# An antibody against an ArnR1-like winged helix protein, side chain by side chain

An arginine stood out on the target's surface, projecting from a strand among tyrosine and isoleucine neighbours. Its side chain combined a long, greasy stem with a positively charged tip. The target was an ArnR1-like winged helix-turn-helix domain-containing protein from a Desulfurococcaceae archaeon, possibly just one domain of it, and the binder was an antibody Fv.

Target sequence: MMKRCIHDVVYDILLSITNAGRPLKSRVCLASNLPLDRCERLLKVMEEYGLIYSRIIEGRRVYVLTERGYQYMGIYESLRDIFPLHYKPT

Starting design: VH: QVQLQQSGADLVRPGASVKLSCTASGFTFTYYFMHWVKQRPEQGLEWIGRIDPGTGDTKYAPKFQDKATLTADTSSNTAYLQLSSLTSEDTAVYYCGREYGAVSWGQGTTLTVSS VL: DIVMTQSQKLMSTSVGDRVSITCKASQIIDSNVAWYQQKPGQSPKPLIYLASTRDTGVPDRFTGSGSGTDFTLTINNVQSDDLADYFCLQLLEDPLTFGAGTKLELK

Predicted structure:
């Protein structure tokens, strides 16, 4: 079984943002199964590339999906349907 | 293709209530905040509120707290704006919108409140 | 509430010109600004989000810049079809708040 590649991790983060009622950094990173430092660096890169952005809701910063983030999820899902690979969480 | 189809123009009497609809297609409805705004001639856009269709959570501008009720039906991918105790001040075009980094608006619903 | 100020209500221009429309936030909003075009009788059309990202299908003569509090929409090589109202929107915090708009017209 292959380890998660970067696109698997990005997809898992995007999915956790869409499933969380309040996608705080701590909740997203916990759900991603990444060490916190690695998750924080990846979230920053994802913001820089416009897959996600932040809003302030009730005094707390939460992550929000962009159109590009949605497109990324759709492309990932299409690739998975064509060539279904299985990976193990690390 | 992302689309927001709003309900048609409505003419109502003062004191009544109305429920405006906004049906979404081309995206996953529960992933995005849905917003409602009011626009009157020679006035800018006024934010009414938003709803998270996935949780039902809402937020309203104070001006609309006792005027507007936002709901969403995930089985029909439809957001609703209910306006109560209508007066002539409620005559406006109402837009629903999907937030994705901007807000993409539907075609608008013209509401006319006349005595 | 975050106030979005567009200092110019009206700008006159000619086809082929470069026009810059500004928007100033009353507090730091990072890059959480969007720009819209609205023509009479139409819904607002998004042009730019996150300060500088063009929305799908928007010509590259529209560019957005700025971060923090000061934002600019630049229209290069203005076309007659670009004559419209332009306004900004902040999306950092509820309530969402809009600039009052800048009307672009021909000389």
């Amino acid at each position: 079984m292959m380890k998660r590649c970067i696109h698997d991790v990005v997809y898992d983060i995007l999915l956790s943002i869409t499933n969380a009622g309040r996608p705080l950094k701590s909740r997203v990173c916990l759900a991603s199964n990444l060490p916190l430092d690695r998750c924080e660096r990846l979230l920053k890169v994802m913001e820089e590339y416009g897959l996600i952005y932040s809003r302030i809701i009730e005094g707390r910063r939460v992550y929000v999906l962009t159109e590009r983030g949605y497109q990324y999820m759709g492309i990932y899902e299409s690739l998975r349907d064509i060539f279904p690979l299985h990976y193990k969480p690390t | 293709q992302v689309q927001l189809q709003q309900s048609g123009a409505d003419l109502v009497r003062p004191g009544a209530s109305v429920k405006l609809s906004c049906t979404a297609s081309g995206f996953t409805f529960t992933y995005y905040f849905m917003h409602w705004v009011k626009q009157r001639p020679e006035q800018g856009l006024e934010w009414i509120g938003r709803i998270d269709p996935g949780t039902g959570d809402t937020k309203y501008a104070p001006k609309f707290q006792d005027k507007a009720t936002l709901t969403a039906d995930t089985s029909s991918n439809t957001a609703y704006l209910q306006l109560s105790s209508l007066t002539s001040e409620d005559t406006a075009v109402y837009y629903c919108g999907r937030e994705y980094g901007a807000v993409s608006w539907g075609q608008g619903t013209t509401l006319t409140v006349s005595s | 509430d975050i106030v979005m100020t567009q200092s110019q209500k009206l700008m006159s221009t000619s086809v082929g010109d470069r026009v810059s429309i500004t928007c100033k936030a009353s507090q730091i909003i990072d890059s959480n600004v969007a720009w819209y075009q609205q023509k009479p009788g139409q819904s607002p059309k998004p042009l730019i989000y996150l300060a500088s990202t063009r929305d799908t299908g928007v010509p590259d003569r529209f560019t957005g810049s700025g971060s923090g509090t000061d934002f600019t929409l630049t229209i290069n090589n203005v076309q007659s079809d670009d004559l419209a109202d332009y306004f900004c929107l902040q999306l950092l915090e509820d309530p969402l708040t809009f600039g009052a708009g800048t009307k672009l017209e021909l000389k």

Binder residues carry H: or L: for the heavy or light chain, numbered sequentially along each, while target residues, such as that arginine, R55, have no prefix. All structures and binding effects here were predicted by a model, and none is an experimental finding.

## The strand around R55 and its neighbouring helix

Trial 1 introduced L:N32F/L:D94Y, and predicted binding went down sharply. L:N32 had hydrogen-bonded to the backbone of S54, and L:D94 had formed a salt bridge with R55. The variant could not be placed reliably on the target. Trading these polar groups for rings probably broke those links, though neither substitution could be blamed alone.

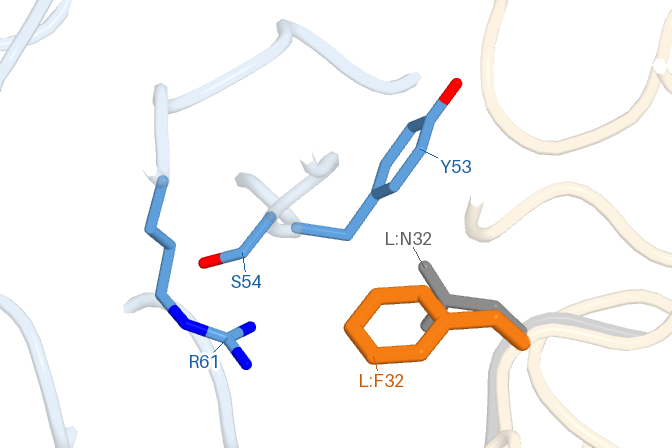
L:N32F laid onto the earlier pose near Y53, S54 and R61, with the old side chain gray, the new one orange and target residues blue. The close-ups each come from a single predicted structure, whose polar contacts are dashed; a bond that most other predictions lack is treated as absent in the text.

Carrying H:D52L/H:Y100L in trial 2, the binder was predicted to bind about as well as the starting design, which was retained. Either side chain at H:52 only grazed G21. H:L100 packed against L65, T66, E67 and Y70 but lacked the tyrosine's backbone hydrogen bond with E67, while H:T28 let go of Y70. Gains and losses may have cancelled.

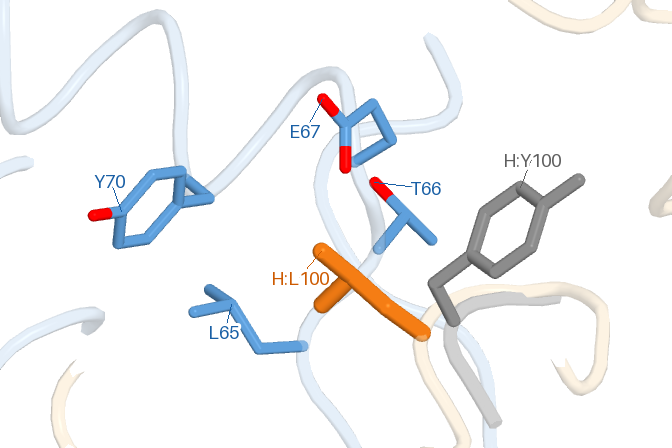
H:Y100L beside L65, T66, E67 and Y70.

When H:G101F/L:L50M was introduced in trial 3, modelled binding weakened greatly. Both original residues had met Y53, the glycine through a backbone hydrogen bond and the leucine through packing. No dependable pose emerged, so crowding around Y53 was only a plausible explanation.

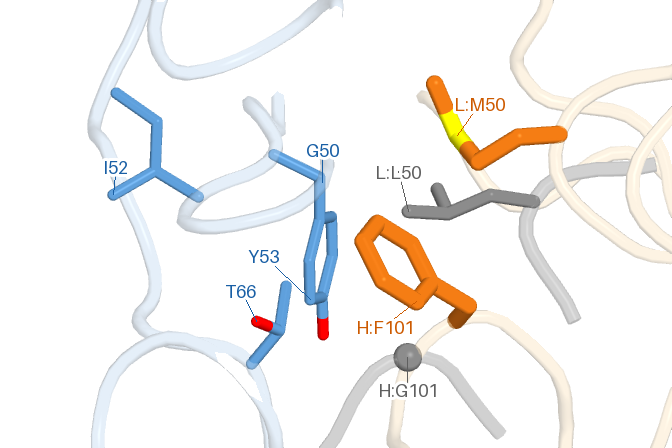
H:G101F/L:L50M with G50, I52, Y53 and T66.

Predicted binding, given H:E99Q/L:D94R in trial 4, dropped steeply. Both acids had formed salt bridges with R55, and H:E99 had also hydrogen-bonded to Y53. Neutralizing one and reversing the other probably made the binder inhospitable to the target's arginine, and the model found no convincing complex.

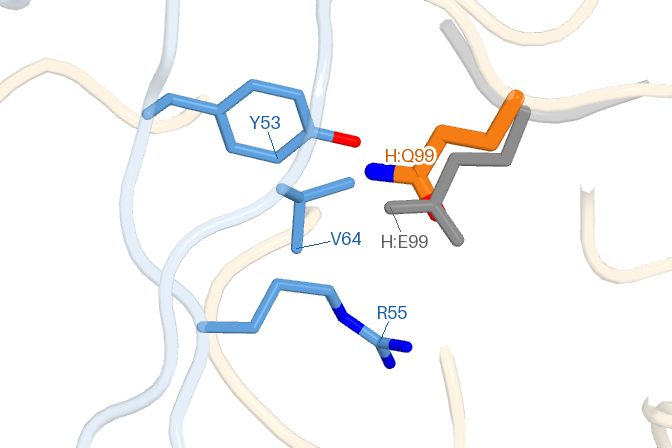
H:E99Q laid onto the earlier pose near Y53, R55 and V64.

When it came to H:E99D in trial 5, computed binding got far worse. Aspartate kept the charge but was one carbon shorter, and the pose became uncertain. This CDR-H3 position seemed to need glutamate's reach to engage Y53 and R55 together.

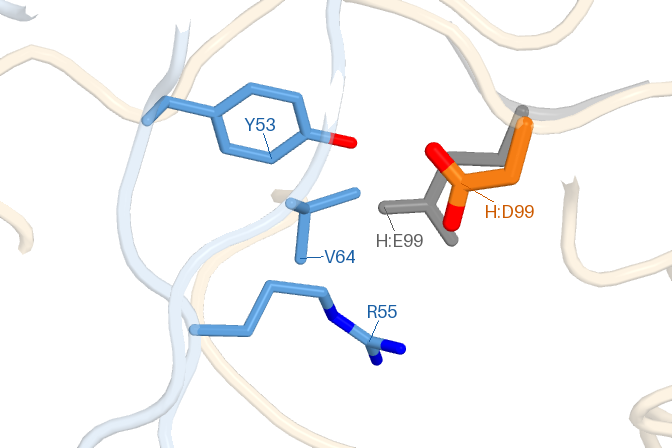
H:E99D overlaid on the earlier pose beside Y53, R55 and V64.

Trial 6 made H:G101F alone, and predicted binding went down. The ring packed against E47, G50 and Y53, but the backbone hydrogen bond to Y53 disappeared and the binder shifted. H:T28 lost Y70, and H:Y31 lost T18. Making room for the ring apparently cost contacts in another loop.

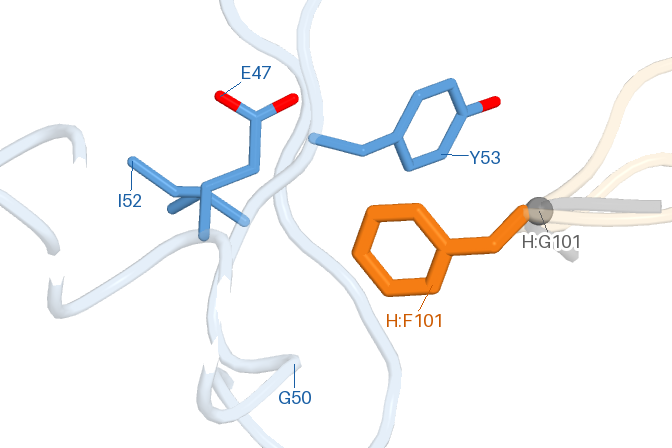
H:G101F near E47, G50, I52 and Y53, with the old binder laid onto the new pose.

## The light chain along S54 and I56

With L:N32T in trial 7, the binder was predicted to bind better than the starting design. Threonine gave up the hydrogen bond to S54 and only brushed that residue and Y53. Across the interface, however, H:F33 gained packing against R22 and H:D52 formed a salt bridge with it. The smaller CDR-L1 side chain may have let the Fv settle more favorably. This became the best design so far.

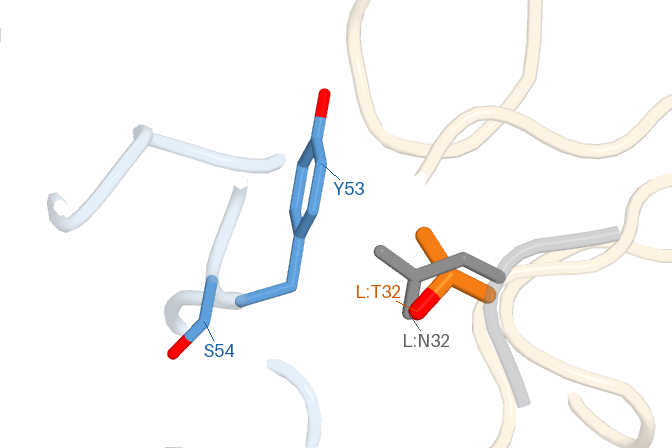
L:N32T next to Y53 and S54.

When L:E93Q was added in trial 8, modelled binding stayed about the same, and the substitution was not kept. The CDR-L3 glutamate had rested against I56 without a salt bridge, and glutamine only skimmed R55 and I56. The charge here appeared to matter little.

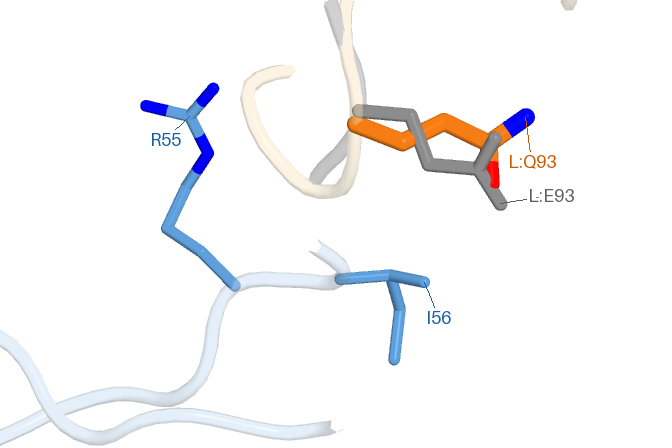
L:E93Q next to R55 and I56.

## The heavy loops facing R22, R55 and Y70

Computed binding, given H:R50Y/H:T55K in trial 9, fell a long way. H:R50 had sat close to the like-charged R55, so replacing it might have relieved repulsion. But the tyrosine hardly reached R55 or I57, and the lysine merely grazed A20 and G21. H:F33 lost its packing against R22 and R55, and H:D52 lost its salt bridge. Either CDR-H2 substitution could have unsettled these neighbours.

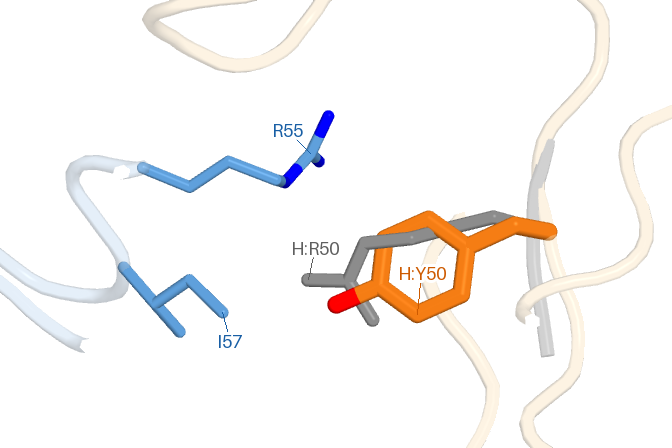
H:R50Y beside R55 and I57.

As for H:E99I in trial 10, predicted binding got much worse. Isoleucine could supply neither the hydrogen bond to Y53 nor the salt bridge with R55, and no reliable pose was found. Together with the aspartate result, this suggested that both length and chemistry mattered.

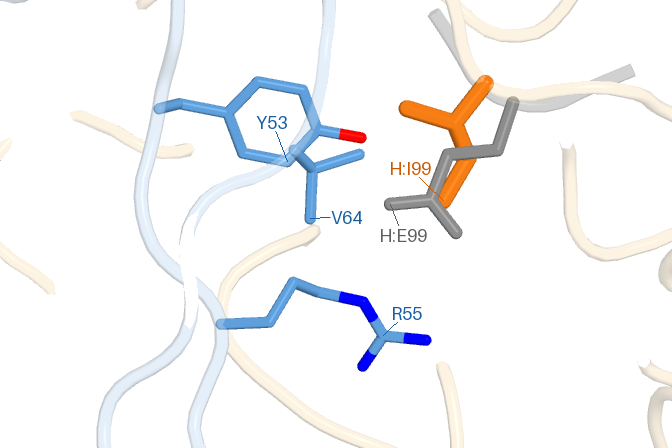
H:E99I laid onto the earlier pose near Y53, R55 and V64.

Trial 11 brought H:Y31N, and predicted binding went up. The CDR-H1 tyrosine had packed against T18 and Y70 and made a backbone hydrogen bond to R22. Asparagine kept only the Y70 packing, while L:L91 gained contact with Y53. The contacts did not fully explain the improvement, though less bulk may have eased the fit. H:Y31N joined L:N32T in the best design so far.

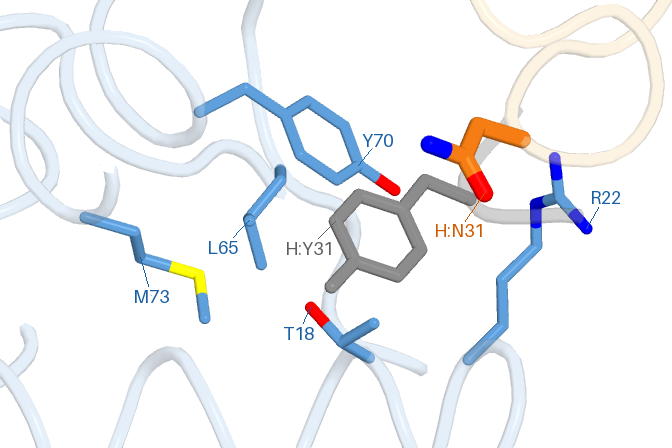
H:Y31N among T18, R22, L65, Y70 and M73.

Carrying H:G101F on this new background in trial 12, the binder was expected to bind far worse than the best design so far. Glycine had only brushed Y53 and T66, whereas phenylalanine pressed against both and against G50. Next door, H:Y100 lost its backbone hydrogen bond with E67, and CDR-L3 lost packing against Y53 and R55. Again, the ring seemed to fit only at the expense of other contacts.

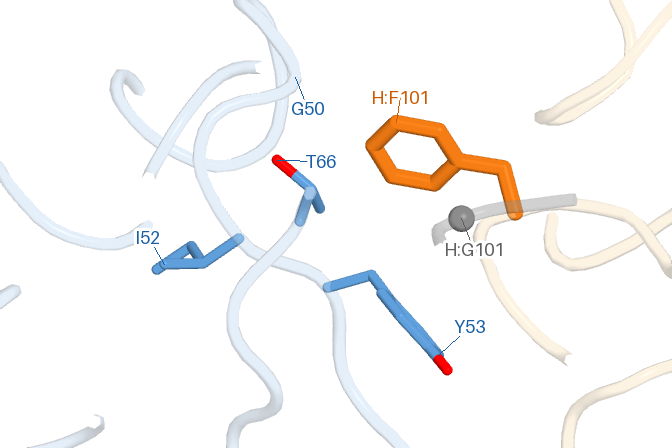
H:G101F beside G50, I52, Y53 and T66.

Once H:D52L was introduced alone in trial 13, modelled binding weakened. Leucine made no lasting contact, the salt bridge with R22 vanished, and H:F33 came away from R22 and R55. The same substitution had been part of a neutral pair in trial 2, perhaps because the aspartate then had no salt bridge to lose.

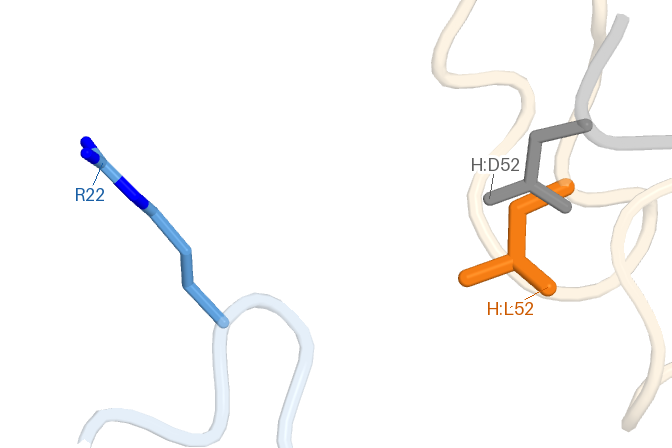
H:D52L next to R22.

## CDR-L2 and the heavy chain near E67 and Y70

Predicted binding, with L:L50R/L:L96Y in trial 14, dropped sharply. L:L50 had packed against G50 and Y53, while L:L96 had lain at the edge of R55. The variant had no trustworthy pose. A charge in that packing site or a ring near R55 could have been responsible.

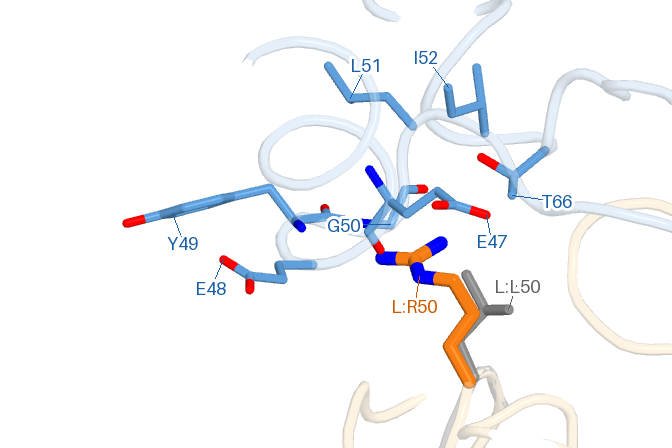
L:L50R laid onto the earlier pose near E47, E48, G50, I52 and T66.

When it came to H:N31F/H:R50M in trial 15, computed binding got far worse. Phenylalanine reached T18 as well as Y70, much as the original tyrosine had, while methionine made only glancing contact with R22, R55 and I57. H:Y32 lost a hydrogen bond to E67, and H:F33 lost R55, as in trial 9. H:R50 may have helped position H:F33, but it was never changed alone.

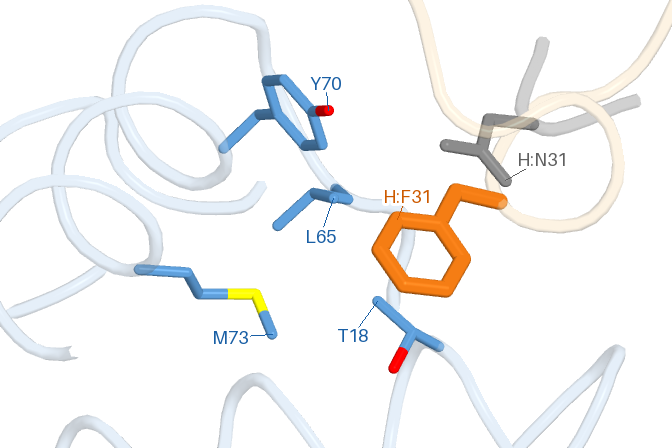
H:N31F among T18, L65, Y70 and M73.

Trial 16 paired H:Y100S/L:T53N, and predicted binding went up. Serine gave up the tyrosine's packing but hydrogen-bonded to the backbone of E67. In CDR-L2, where threonine had only skirted G50 and R68, asparagine hydrogen-bonded to the backbone of E48. Meanwhile, H:Y32 traded its hydrogen bond to E67 for packing. Small polar side chains seemed to suit these accessible backbone groups, though their separate contributions were unknown. Both were carried into the best design so far.

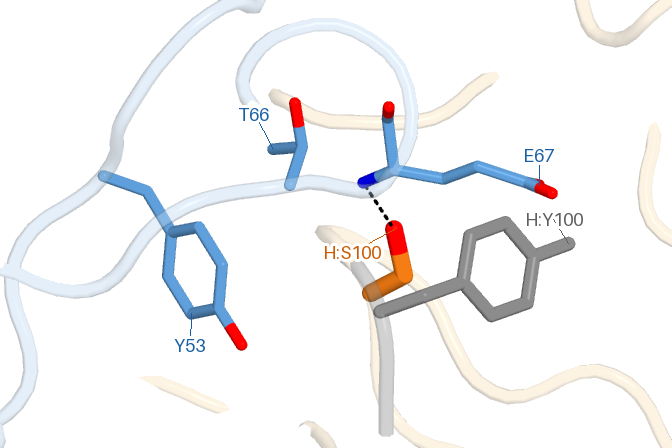
H:Y100S beside Y53, T66 and E67.

## CDR-L1 beside S54 and R61

Carrying L:D30S in trial 17, the binder was predicted to bind like the best design so far, which stayed unchanged. Serine gave up the salt bridge with R61 and scarcely met the target, while L:T32 gained packing against Y53 and L:Y49 hydrogen-bonded to R68. Either the bridge was worth little or the new contacts made up for it.

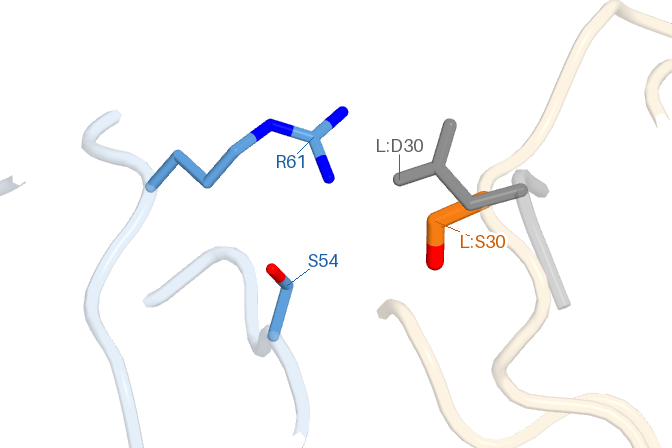
L:D30S next to S54 and R61.

When L:T32F was introduced in trial 18, modelled binding weakened. The ring packed against Y53 and S54, which threonine had only brushed, but L:L91 lost its backbone hydrogen bond to R55 and L:L92 lost its packing there. Filling this space probably pushed CDR-L3 away from the arginine.

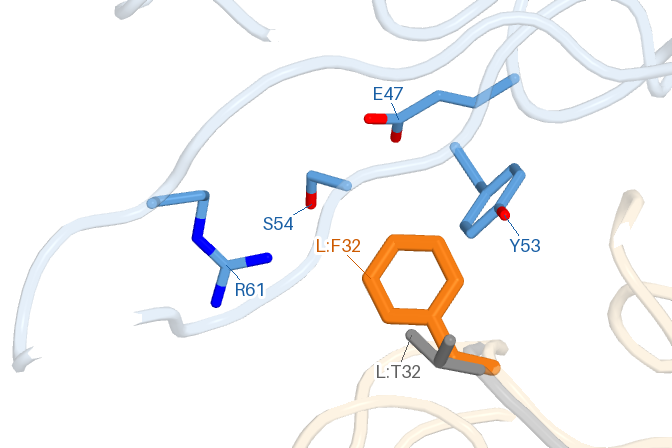
L:T32F among E47, Y53, S54 and R61.

## The whole interface

The best design overall came from trial 16. It carried H:Y31N/H:Y100S/L:N32T/L:T53N and was predicted to bind far better than the start, with a confidently modelled interface.

Final design: VH: QVQLQQSGADLVRPGASVKLSCTASGFTFTNYFMHWVKQRPEQGLEWIGRIDPGTGDTKYAPKFQDKATLTADTSSNTAYLQLSSLTSEDTAVYYCGRESGAVSWGQGTTLTVSS VL: DIVMTQSQKLMSTSVGDRVSITCKASQIIDSTVAWYQQKPGQSPKPLIYLASNRDTGVPDRFTGSGSGTDFTLTINNVQSDDLADYFCLQLLEDPLTFGAGTKLELK

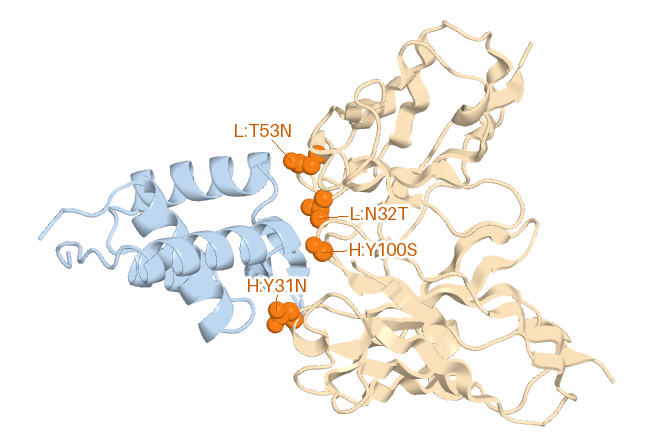
The final complex, with the target pale blue, the binder pale orange and the side chains that differ from the start as orange spheres.

The predictions favored a binder built around R55 and Y53. The clearest requirement was glutamate at H:99, long enough to reach both. L:D94 also paired with R55, although it was only changed alongside other residues. Around them, H:F33 and L:L50 supplied hydrophobic packing, and the backbone of L:L91 and L:L92 hydrogen-bonded to R55 and I56. Farther out, an acid at H:52 was favored once it could pair with R22, and H:R98, never varied, paired with E67.

Elsewhere, the predictions favored modest side chains: threonine at L:32, asparagine at H:31 against Y70, glycine at H:101, and serine at H:100 together with asparagine at L:53 to meet the target's backbone. The charges at L:30 and L:93 looked dispensable.

They argued against phenylalanine at H:101 or L:32, against shortening or removing the acids around R55 and, less certainly, against replacing H:R50 merely because it sat near a like charge. On this target, extra packing from a large ring tended to come with lost contacts elsewhere and weaker predicted binding.